# Shaping a Helical Minibinder Against RecX

The starting design is a 66-residue minibinder that rests its second and third helices against the C-terminal region of the regulatory protein RecX. Every structure and outcome here comes from a computational model, and no binding has been measured.

Target sequence: MSQALEKLRQYCAYQERCHSEVKYRALELGMRGNEVEEAIAALIADNFLNEERFAKAYAGGKFRMKQWGRKKIQASLKMKQVSAYCIKKGLAEIDEDDYLQVVQQQAEKKYQSLKGEIPMKRKYKTMQYLLQRGFEQELISEALEQIANNSDFK

Starting design: EPDLLSGNWTPEEANELRQEFRREIPSGLLLSFVAREMRRAREQGVPLERFRRAVEEFLASDAAAQ

The predicted pose of the binder on its target:
């Protein structure tokens, strides 16, 4: 086992990694050509590297710690070159009821911060904010209907 | 007394207002937002002229409110 391969094992053991991260680290360690692909295959075979496991940990972490919506999580995973299959599996780990609760809480918080503006402007600004955080427009609209149910058109 | 105060929008009135918004509002997010607010106003029985005024106030309060 090469010294570089053992360093890659340690790299993966410290935290979950995606394939692109391991590839970049292998290049930093001086691996080239087929050596990189063989190292990745060995790490997968020995269960040090699992991109589905990475996607699940990443999505869950970004949702819990940063309260990102699924669209933002998906975009970030695509930038890391994670496969569509693994992204789907990662996003599926987010509990739907927890997700809807976060959408509602974030919409309420943002809407309340805009008191003093006309209701339609508050709703629009709230929607823009949550879209930028990666939440789905239909879910945001449903949350706003529950918050701004009174006197919107006075 | 006209039904303008009743909140019962005719299909023709709703269609005419949608076409007006498509011509006046930049495409994309803002138009889709106003369209959803229109559907909600109709469902809540808000009179058409009250909804129109609310949209006008909203658009006038935007960054180009002069």
């Amino acid at each position: 086992m090469s010294q570089a391969l053992e360093k890659l094992r340690q790299y993966c053991a410290y935290q979950e990694r995606c394939h692109s991260e391991v590839k970049y680290r292998a290049l930093e360690l001086g691996m080239r050509g087929n050596e990189v692909e063989e190292a990745i295959a060995a790490l997968i075979a020995d269960n040090f590297l699992n991109e589905e496991r990475f996607a699940k940990a990443y999505a869950g972490g970004k949702f819990r710690m940063k309260q990102w919506g699924r669209k933002k999580i998906q975009a970030s995973l695509k930038m890391k070159q994670v496969s569509a299959y693994c992204i789907k599996k990662g996003l599926a780990e987010i509990d739907e009821d927890d997700y809807l609760q976060v959408v509602q809480q974030q919409a309420e918080k943002k809407y309340q911060s805009l008191k003093g503006e006309i209701p339609m402007k508050r709703k629009y600004k709230t929607m823009q904010y949550l879209l930028q955080r990666g939440f789905e427009q239909e879910l945001i609209s449903e949350a706003l209907e529950q918050i701004a149910n009174n006197s919107d058109f006075k | 007394e006209p039904d303008l105060l009743s909140g019962n929008w005719t299909p023709e009135e709703a269609n005419e207002l949608r076409q007006e918004f498509r011509r006046e509002i930049p495409s994309g997010l803002l138009l889709s937002f106003v369209a959803r607010e229109m559907r909600r106003a109709r469902e809540q029985g808000v009179p058409l002229e009250r909804f129109r005024r609310a949209v006008e106030e909203f658009l006038a309060s935007d960054a180009a409110a002069q």

Binder Leu29, Leu30, Phe33 and Phe58 cover a patch formed by target Met120, Tyr124, Met127 and Leu131. Binder Ala41, Val46, Arg50 and Phe51 gather around target Phe153, while binder Glu37 forms a salt bridge with target Lys123. Throughout, residues numbered above 100 belong to the target. Each design is compared with the working design, the best so far.

## 1. Leu30Ala, Leu31Pro, Phe33Pro and Pro47Ser

These four swaps are predicted to be severely damaging. The model cannot place the binder reliably. Leu30 and Phe33 both lose side chains that met target Tyr124, and two prolines, which cannot donate backbone hydrogen bonds, enter helix 2. Either effect could explain the result.

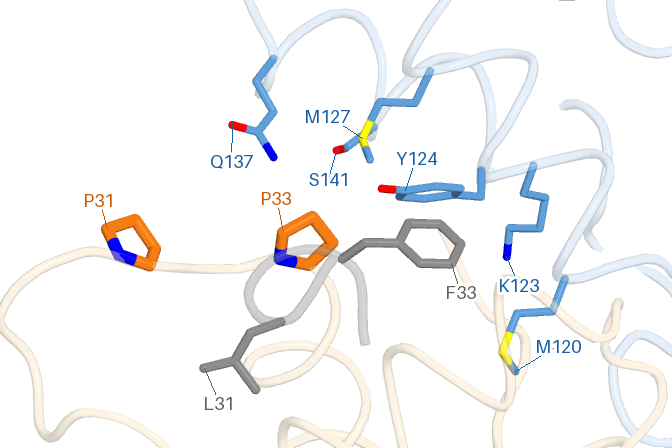
Phe33Pro and Leu31Pro are laid onto the earlier pose near target Met120, Tyr124 and Met127, with old side chains gray, new ones orange and target residues blue. These views use one predicted model apiece and draw its polar contacts as dashes; a bond that most other predictions lack is treated as absent in the text.

## 2. Arg40Glu, Gln44Arg, Arg50Glu and Val55Leu

With these swaps, predicted affinity is essentially unchanged. Position 40 trades a like-charge neighbor, target Lys123, for another, Glu145. Arg44 keeps the hydrogen bond to Asn149 but approaches Lys123 itself, so repulsion appears merely to move. Several contacts with Phe153 disappear and Leu55 only grazes Met120, without evident net cost.

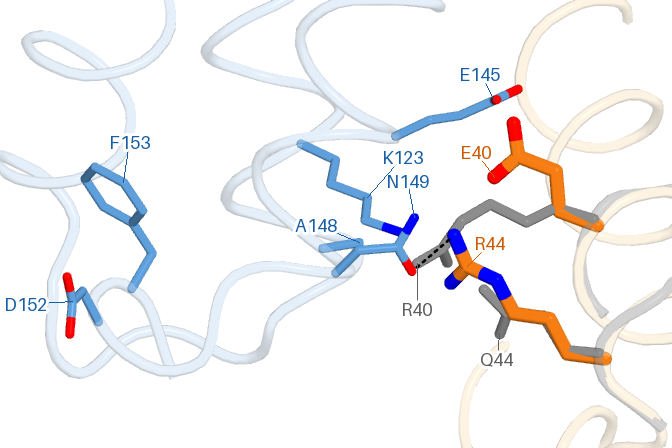
Arg40Glu and Gln44Arg are shown with target Lys123, Glu145 and Asn149.

## 3. Gln44Met

Gln44Met is predicted to be tolerated, with no real gain. A hydrogen bond to target Asn149 gives way to contact with Asn150, apparently an even exchange at the end of helix 2.

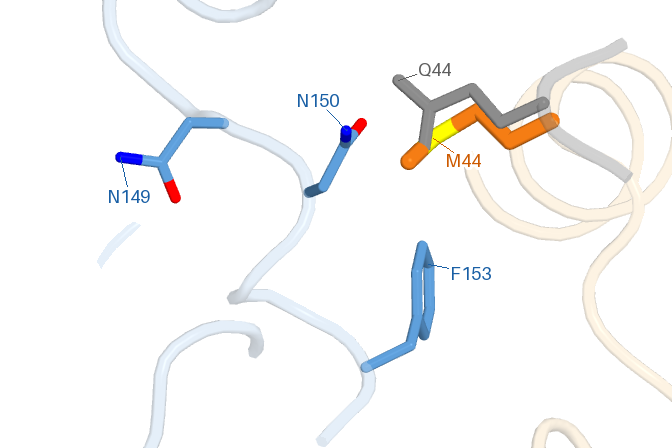
Gln44Met is shown with target Asn149, Asn150 and Phe153.

## 4. Ala41Leu

Ala41Leu is predicted to weaken binding. Leucine still meets target Phe153, but binder Phe51 loses its contact with that ring. The larger side chain probably crowds a space that alanine already fits.

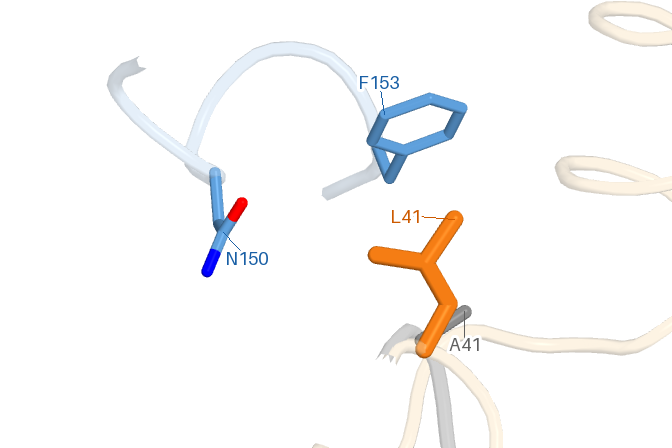
Ala41Leu is shown with target Asn150 and Phe153.

## 5. Phe33Glu

The modelled interface deteriorates sharply with Phe33Glu. The original ring lies against target Met120, Lys123, Tyr124 and Met127; without it, no dependable binding arrangement emerges. Glutamate presumably fails because it offers little nonpolar surface and is costly to strip of water.

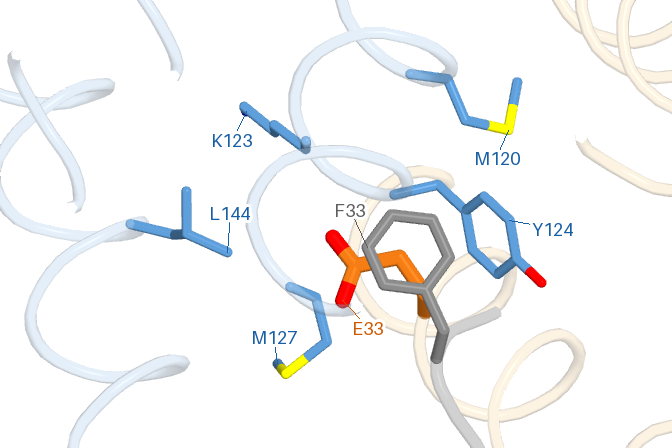
Phe33Glu is shown with target Met120, Lys123, Tyr124 and Met127.

## 6. Asp62Met

Asp62Met is predicted to strengthen binding. The aspartate in helix 3 has no consistent partner, whereas methionine reaches target Lys121 and Tyr124. Its long, flexible side chain probably extends the nonpolar interface along the lysine's carbon chain and the tyrosine ring. The swap enters the working design.

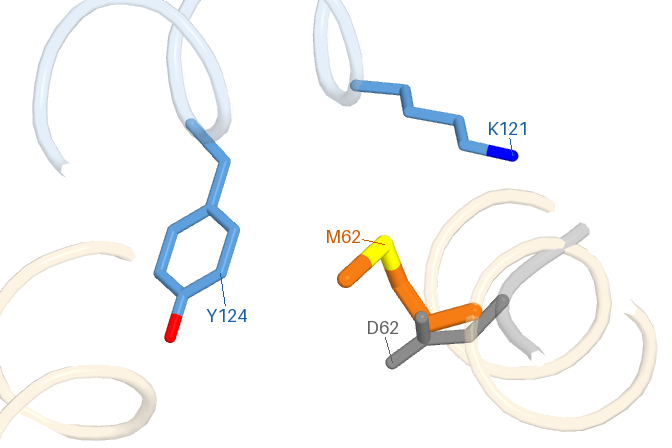
Asp62Met is shown with target Lys121 and Tyr124.

## 7. Ala65Asp

Predicted affinity is higher with Ala65Asp. Alanine only brushes target Lys121, but aspartate forms salt bridges with both Lys121 and Lys125, and binder Ser61 gains a hydrogen bond to Lys121. Matching the charge of these lysines is the likely benefit. Asp65 joins Met62 in the working design.

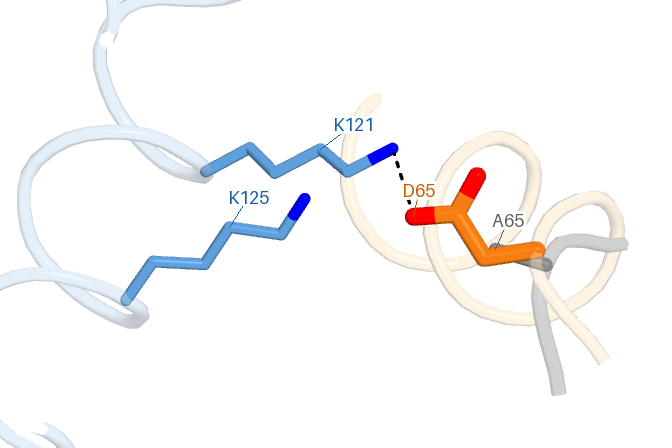
Ala65Asp is shown with target Lys121 and Lys125.

## 8. Leu29Val, Leu30Ala, Val46Ala and Phe58Glu

This design is far inferior by the score, and its placement becomes uncertain. Three nonpolar side chains shrink, and a charge replaces the ring that met target Met120, Lys121 and Tyr124. Lost hydrophobic packing is a plausible cause, though no single swap can be blamed.

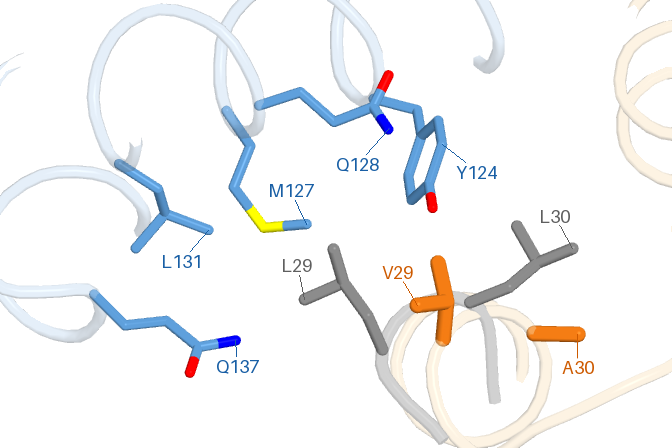
Leu29Val and Leu30Ala are laid onto the earlier pose near target Tyr124, Met127 and Leu131.

## 9. Phe33Tyr, Arg40Tyr, Arg50Ala and Met62Ala

Together these swaps are predicted to weaken binding greatly. Tyr33 gains hydrogen bonds to the target backbone but loses Met127, and Tyr40 meets Glu145. Ala50 and Ala62 abandon their predecessors' contacts, while binder Leu29 loses Met127 and Leu131. The new polar contacts seem unable to repay so much lost packing.

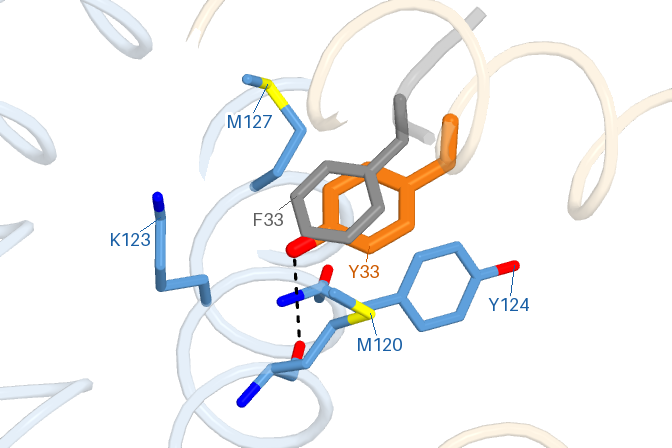
Phe33Tyr is shown with target Met120, Lys123, Tyr124 and Met127.

## 10. Gln44Met

Applied to the current working design, Gln44Met leaves the score about level. Here glutamine touches and hydrogen-bonds to target Asn150, and methionine keeps only the touch. That hydrogen bond again appears dispensable.

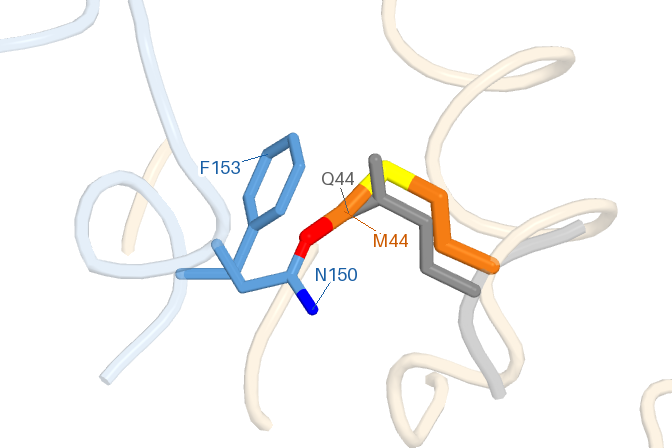
Gln44Met is shown with target Asn150 and Phe153.

## 11. Leu29Ile, Arg40His, Gln44Asn and Asp65Thr

Predicted affinity is lower for this combination. Ile29 and Asn44 make only glancing contacts, and His40 meets target Glu145. Thr65 forfeits the salt bridges to Lys121 and Lys125, reversing an earlier gain, so it probably contributes to the decline.

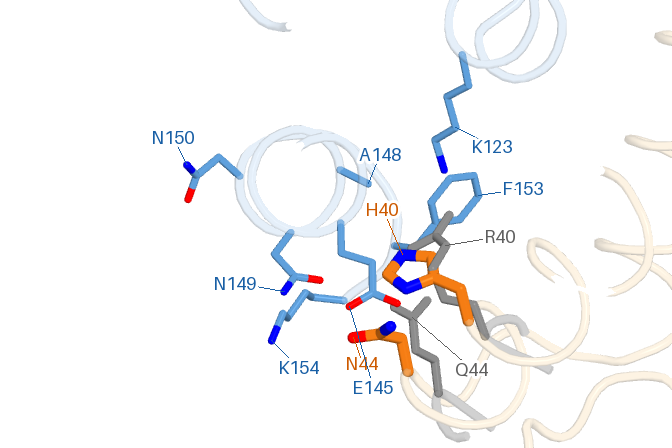
Arg40His and Gln44Asn are shown with target Glu145, Asn149 and Asn150.

## 12. Glu56Arg

Glu56Arg makes no appreciable difference to predicted binding. Neither side chain engages the target, which may explain why reversing the charge matters so little. Elsewhere, binder Arg40 gains a salt bridge to Glu145, while Arg50 and Ala54 lose Phe153.

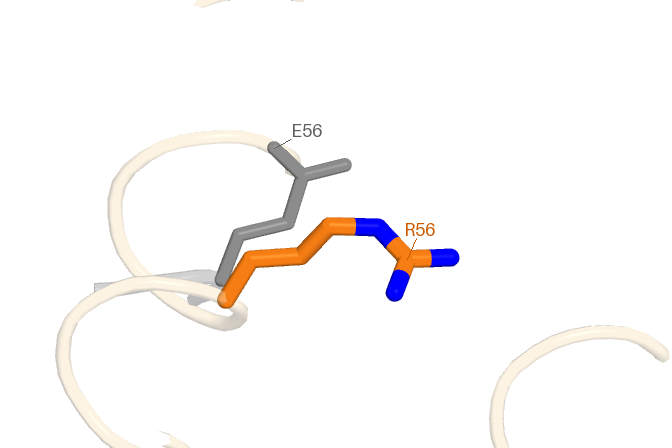
Glu56Arg is shown with no target residue close enough to draw.

## 13. Ser27Asp

Ser27Asp is predicted to be neutral. Serine in this loop has no regular partner, and aspartate just skims target Tyr124, which binder Leu29 stops contacting. The new charge finds no salt bridge.

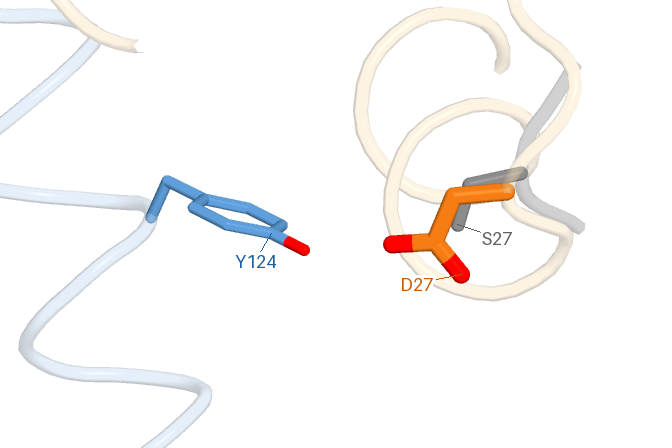
Ser27Asp is shown with target Tyr124.

## 14. Leu30Tyr, Arg36Thr, Glu37Ser and Arg40Met

The modelled interface deteriorates under these swaps. Tyr30 retains target Tyr124 and Met40 meets Glu145, but Thr36 scarcely reaches Ser141, and Ser37 exchanges the Lys123 salt bridge for contact with Phe153. Shortening these two charged side chains may cost more than a new bridge from binder Arg39 to Glu145 returns.

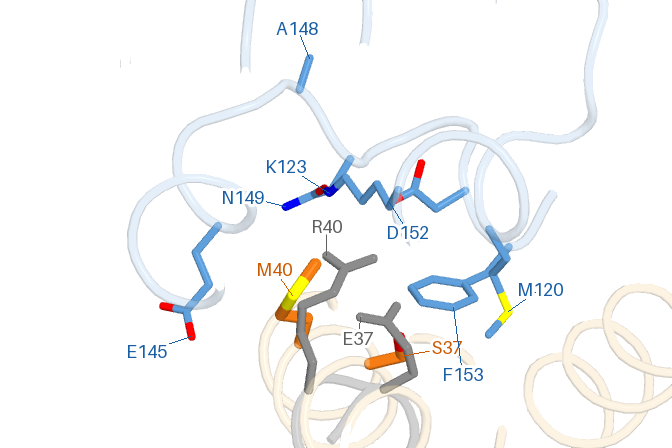
Arg40Met and Glu37Ser are shown with target Lys123, Glu145 and Phe153.

## 15. Arg36His, Glu37Leu, Arg40His and Glu57Phe

This design is inferior by the score. Both histidines meet target Glu145, and Leu37 touches Met120 and Phe153, but the Lys123 salt bridge vanishes and Phe57 hardly engages Ile118. Losing the bridge is a feature shared with the previous design, although neither isolates its value.

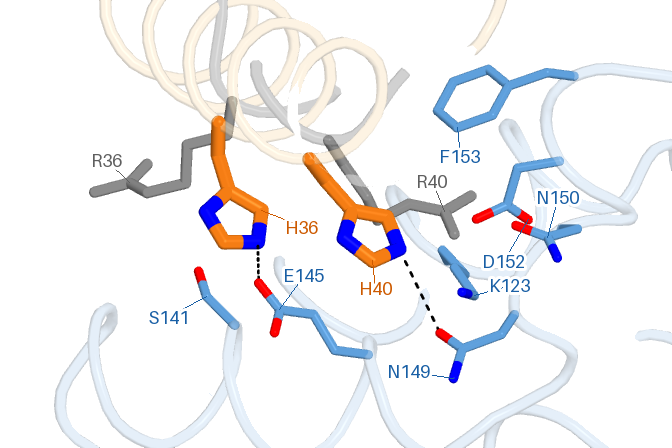
Arg40His and Arg36His are shown with target Ser141, Glu145 and Phe153.

## 16. Ala41Ile

Ala41Ile is predicted to be damaging. Isoleucine loses target Phe153 and only grazes Met120. The binder shifts, and despite new contacts from Ile25 and Leu30, it gives up central ones from Leu29 and Phe33. As with leucine, extra bulk at position 41 seems hard to accommodate.

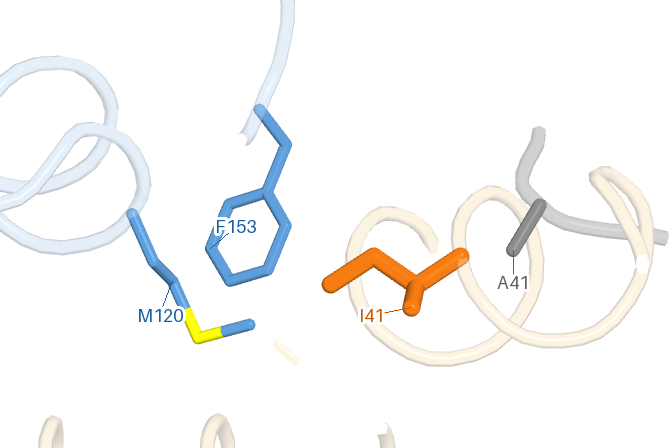
Ala41Ile is shown with target Met120 and Phe153.

## 17. Phe58Tyr

Predicted affinity falls steeply with Phe58Tyr. The phenylalanine sits against target Met120, Lys121 and Tyr124, and adding one hydroxyl leaves the model unsure where the binder belongs. The site may lack room or a partner for that group, but there are no reliable contacts to confirm this.

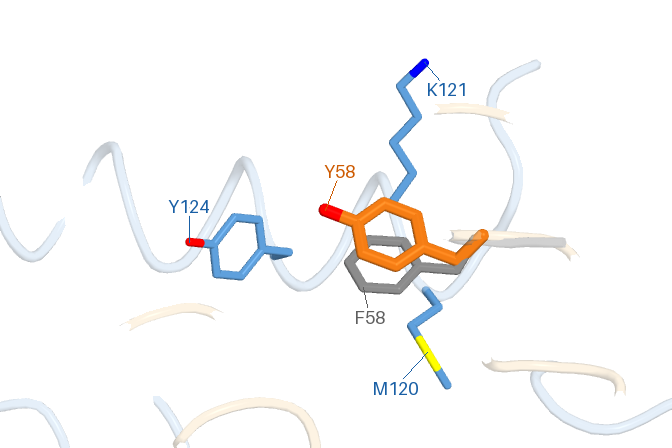
Phe58Tyr is shown with target Met120, Lys121 and Tyr124.

## 18. Phe58Met

Phe58Met is predicted to be tolerated without advantage. Methionine keeps target Met120 and Lys121 but loses Tyr124, while binder Phe51 gains Met120. Set beside the tyrosine result, this suggests that position 58 needs a fitting nonpolar side chain, which need not be aromatic.

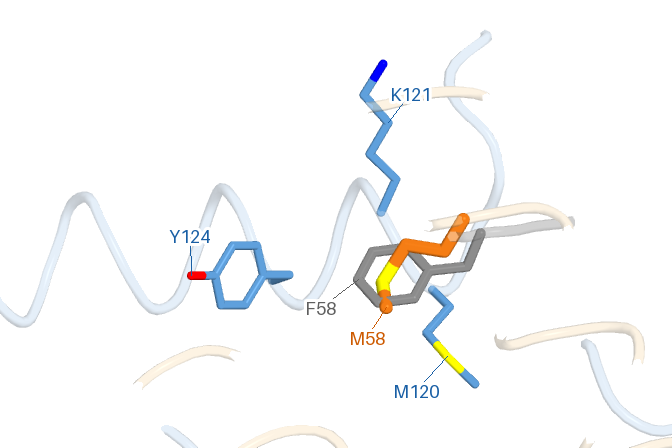
Phe58Met is shown with target Met120, Lys121 and Tyr124.

## 19. Leu30Met, Ala35Leu, Ala54Leu and Ser61Glu

The modelled interface improves with this set. Met30 retains target Tyr124, Leu54 retains Phe153 with a larger side chain, and position 35 stays out of contact. Glu61 replaces a hydrogen bond to Lys121 with a salt bridge and also reaches Ile118. That pairing is a plausible benefit, but the credit cannot be divided, and all four swaps are kept.

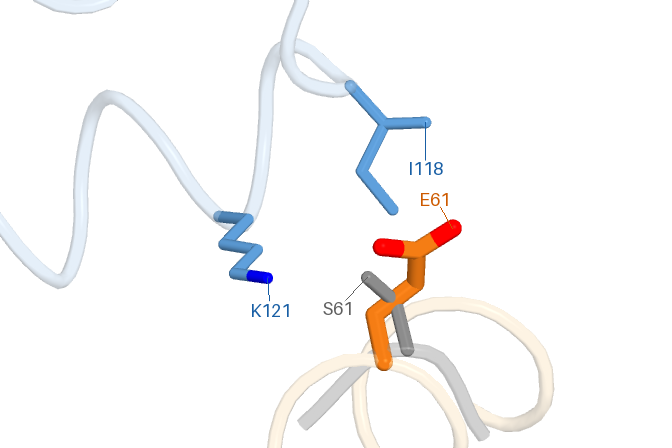
Ser61Glu is shown with target Ile118 and Lys121.

## What RecX wants from a binder

Design 19 is the best overall. It carries Leu30Met, Ala35Leu, Ala54Leu, Ser61Glu, Asp62Met and Ala65Asp, has a confidently modelled interface, and is far superior to the start by the score.

Final design: EPDLLSGNWTPEEANELRQEFRREIPSGLMLSFVLREMRRAREQGVPLERFRRLVEEFLAEMAADQ

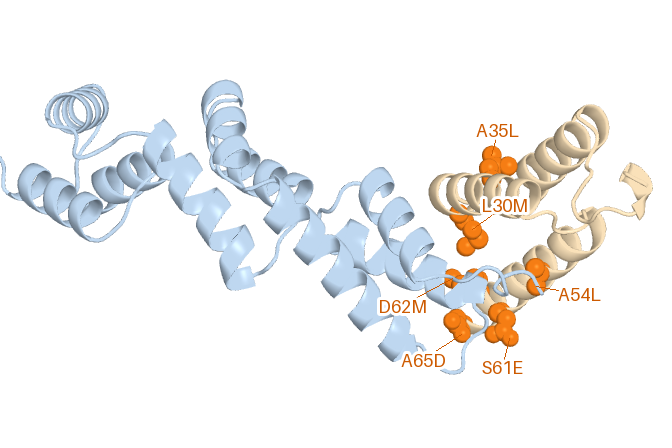
The final complex shows the target in pale blue, the binder in pale orange and the side chains changed from the start as orange spheres.

The predictions favor a nonpolar core over target Met120, Tyr124 and Met127: phenylalanine at binder position 33 and phenylalanine or methionine at 58, flanked by Leu29, leucine or methionine at 30, and Met62. Around target Phe153, they favor a small residue at 41 among larger nonpolar neighbors such as Phe51.

The target's lysines suit acidic partners. Asp65, bridging Lys121 and Lys125, has the clearest support, while the evidence for Glu61 and Glu37 comes from combined swaps. Positions 27, 44 and 56 appear more permissive.

The predictions argue against a charge at 33, a tyrosine at 58 and added bulk at 41. Less directly, they discourage prolines within helix 2 and trimming the nonpolar side chains that surround target Tyr124.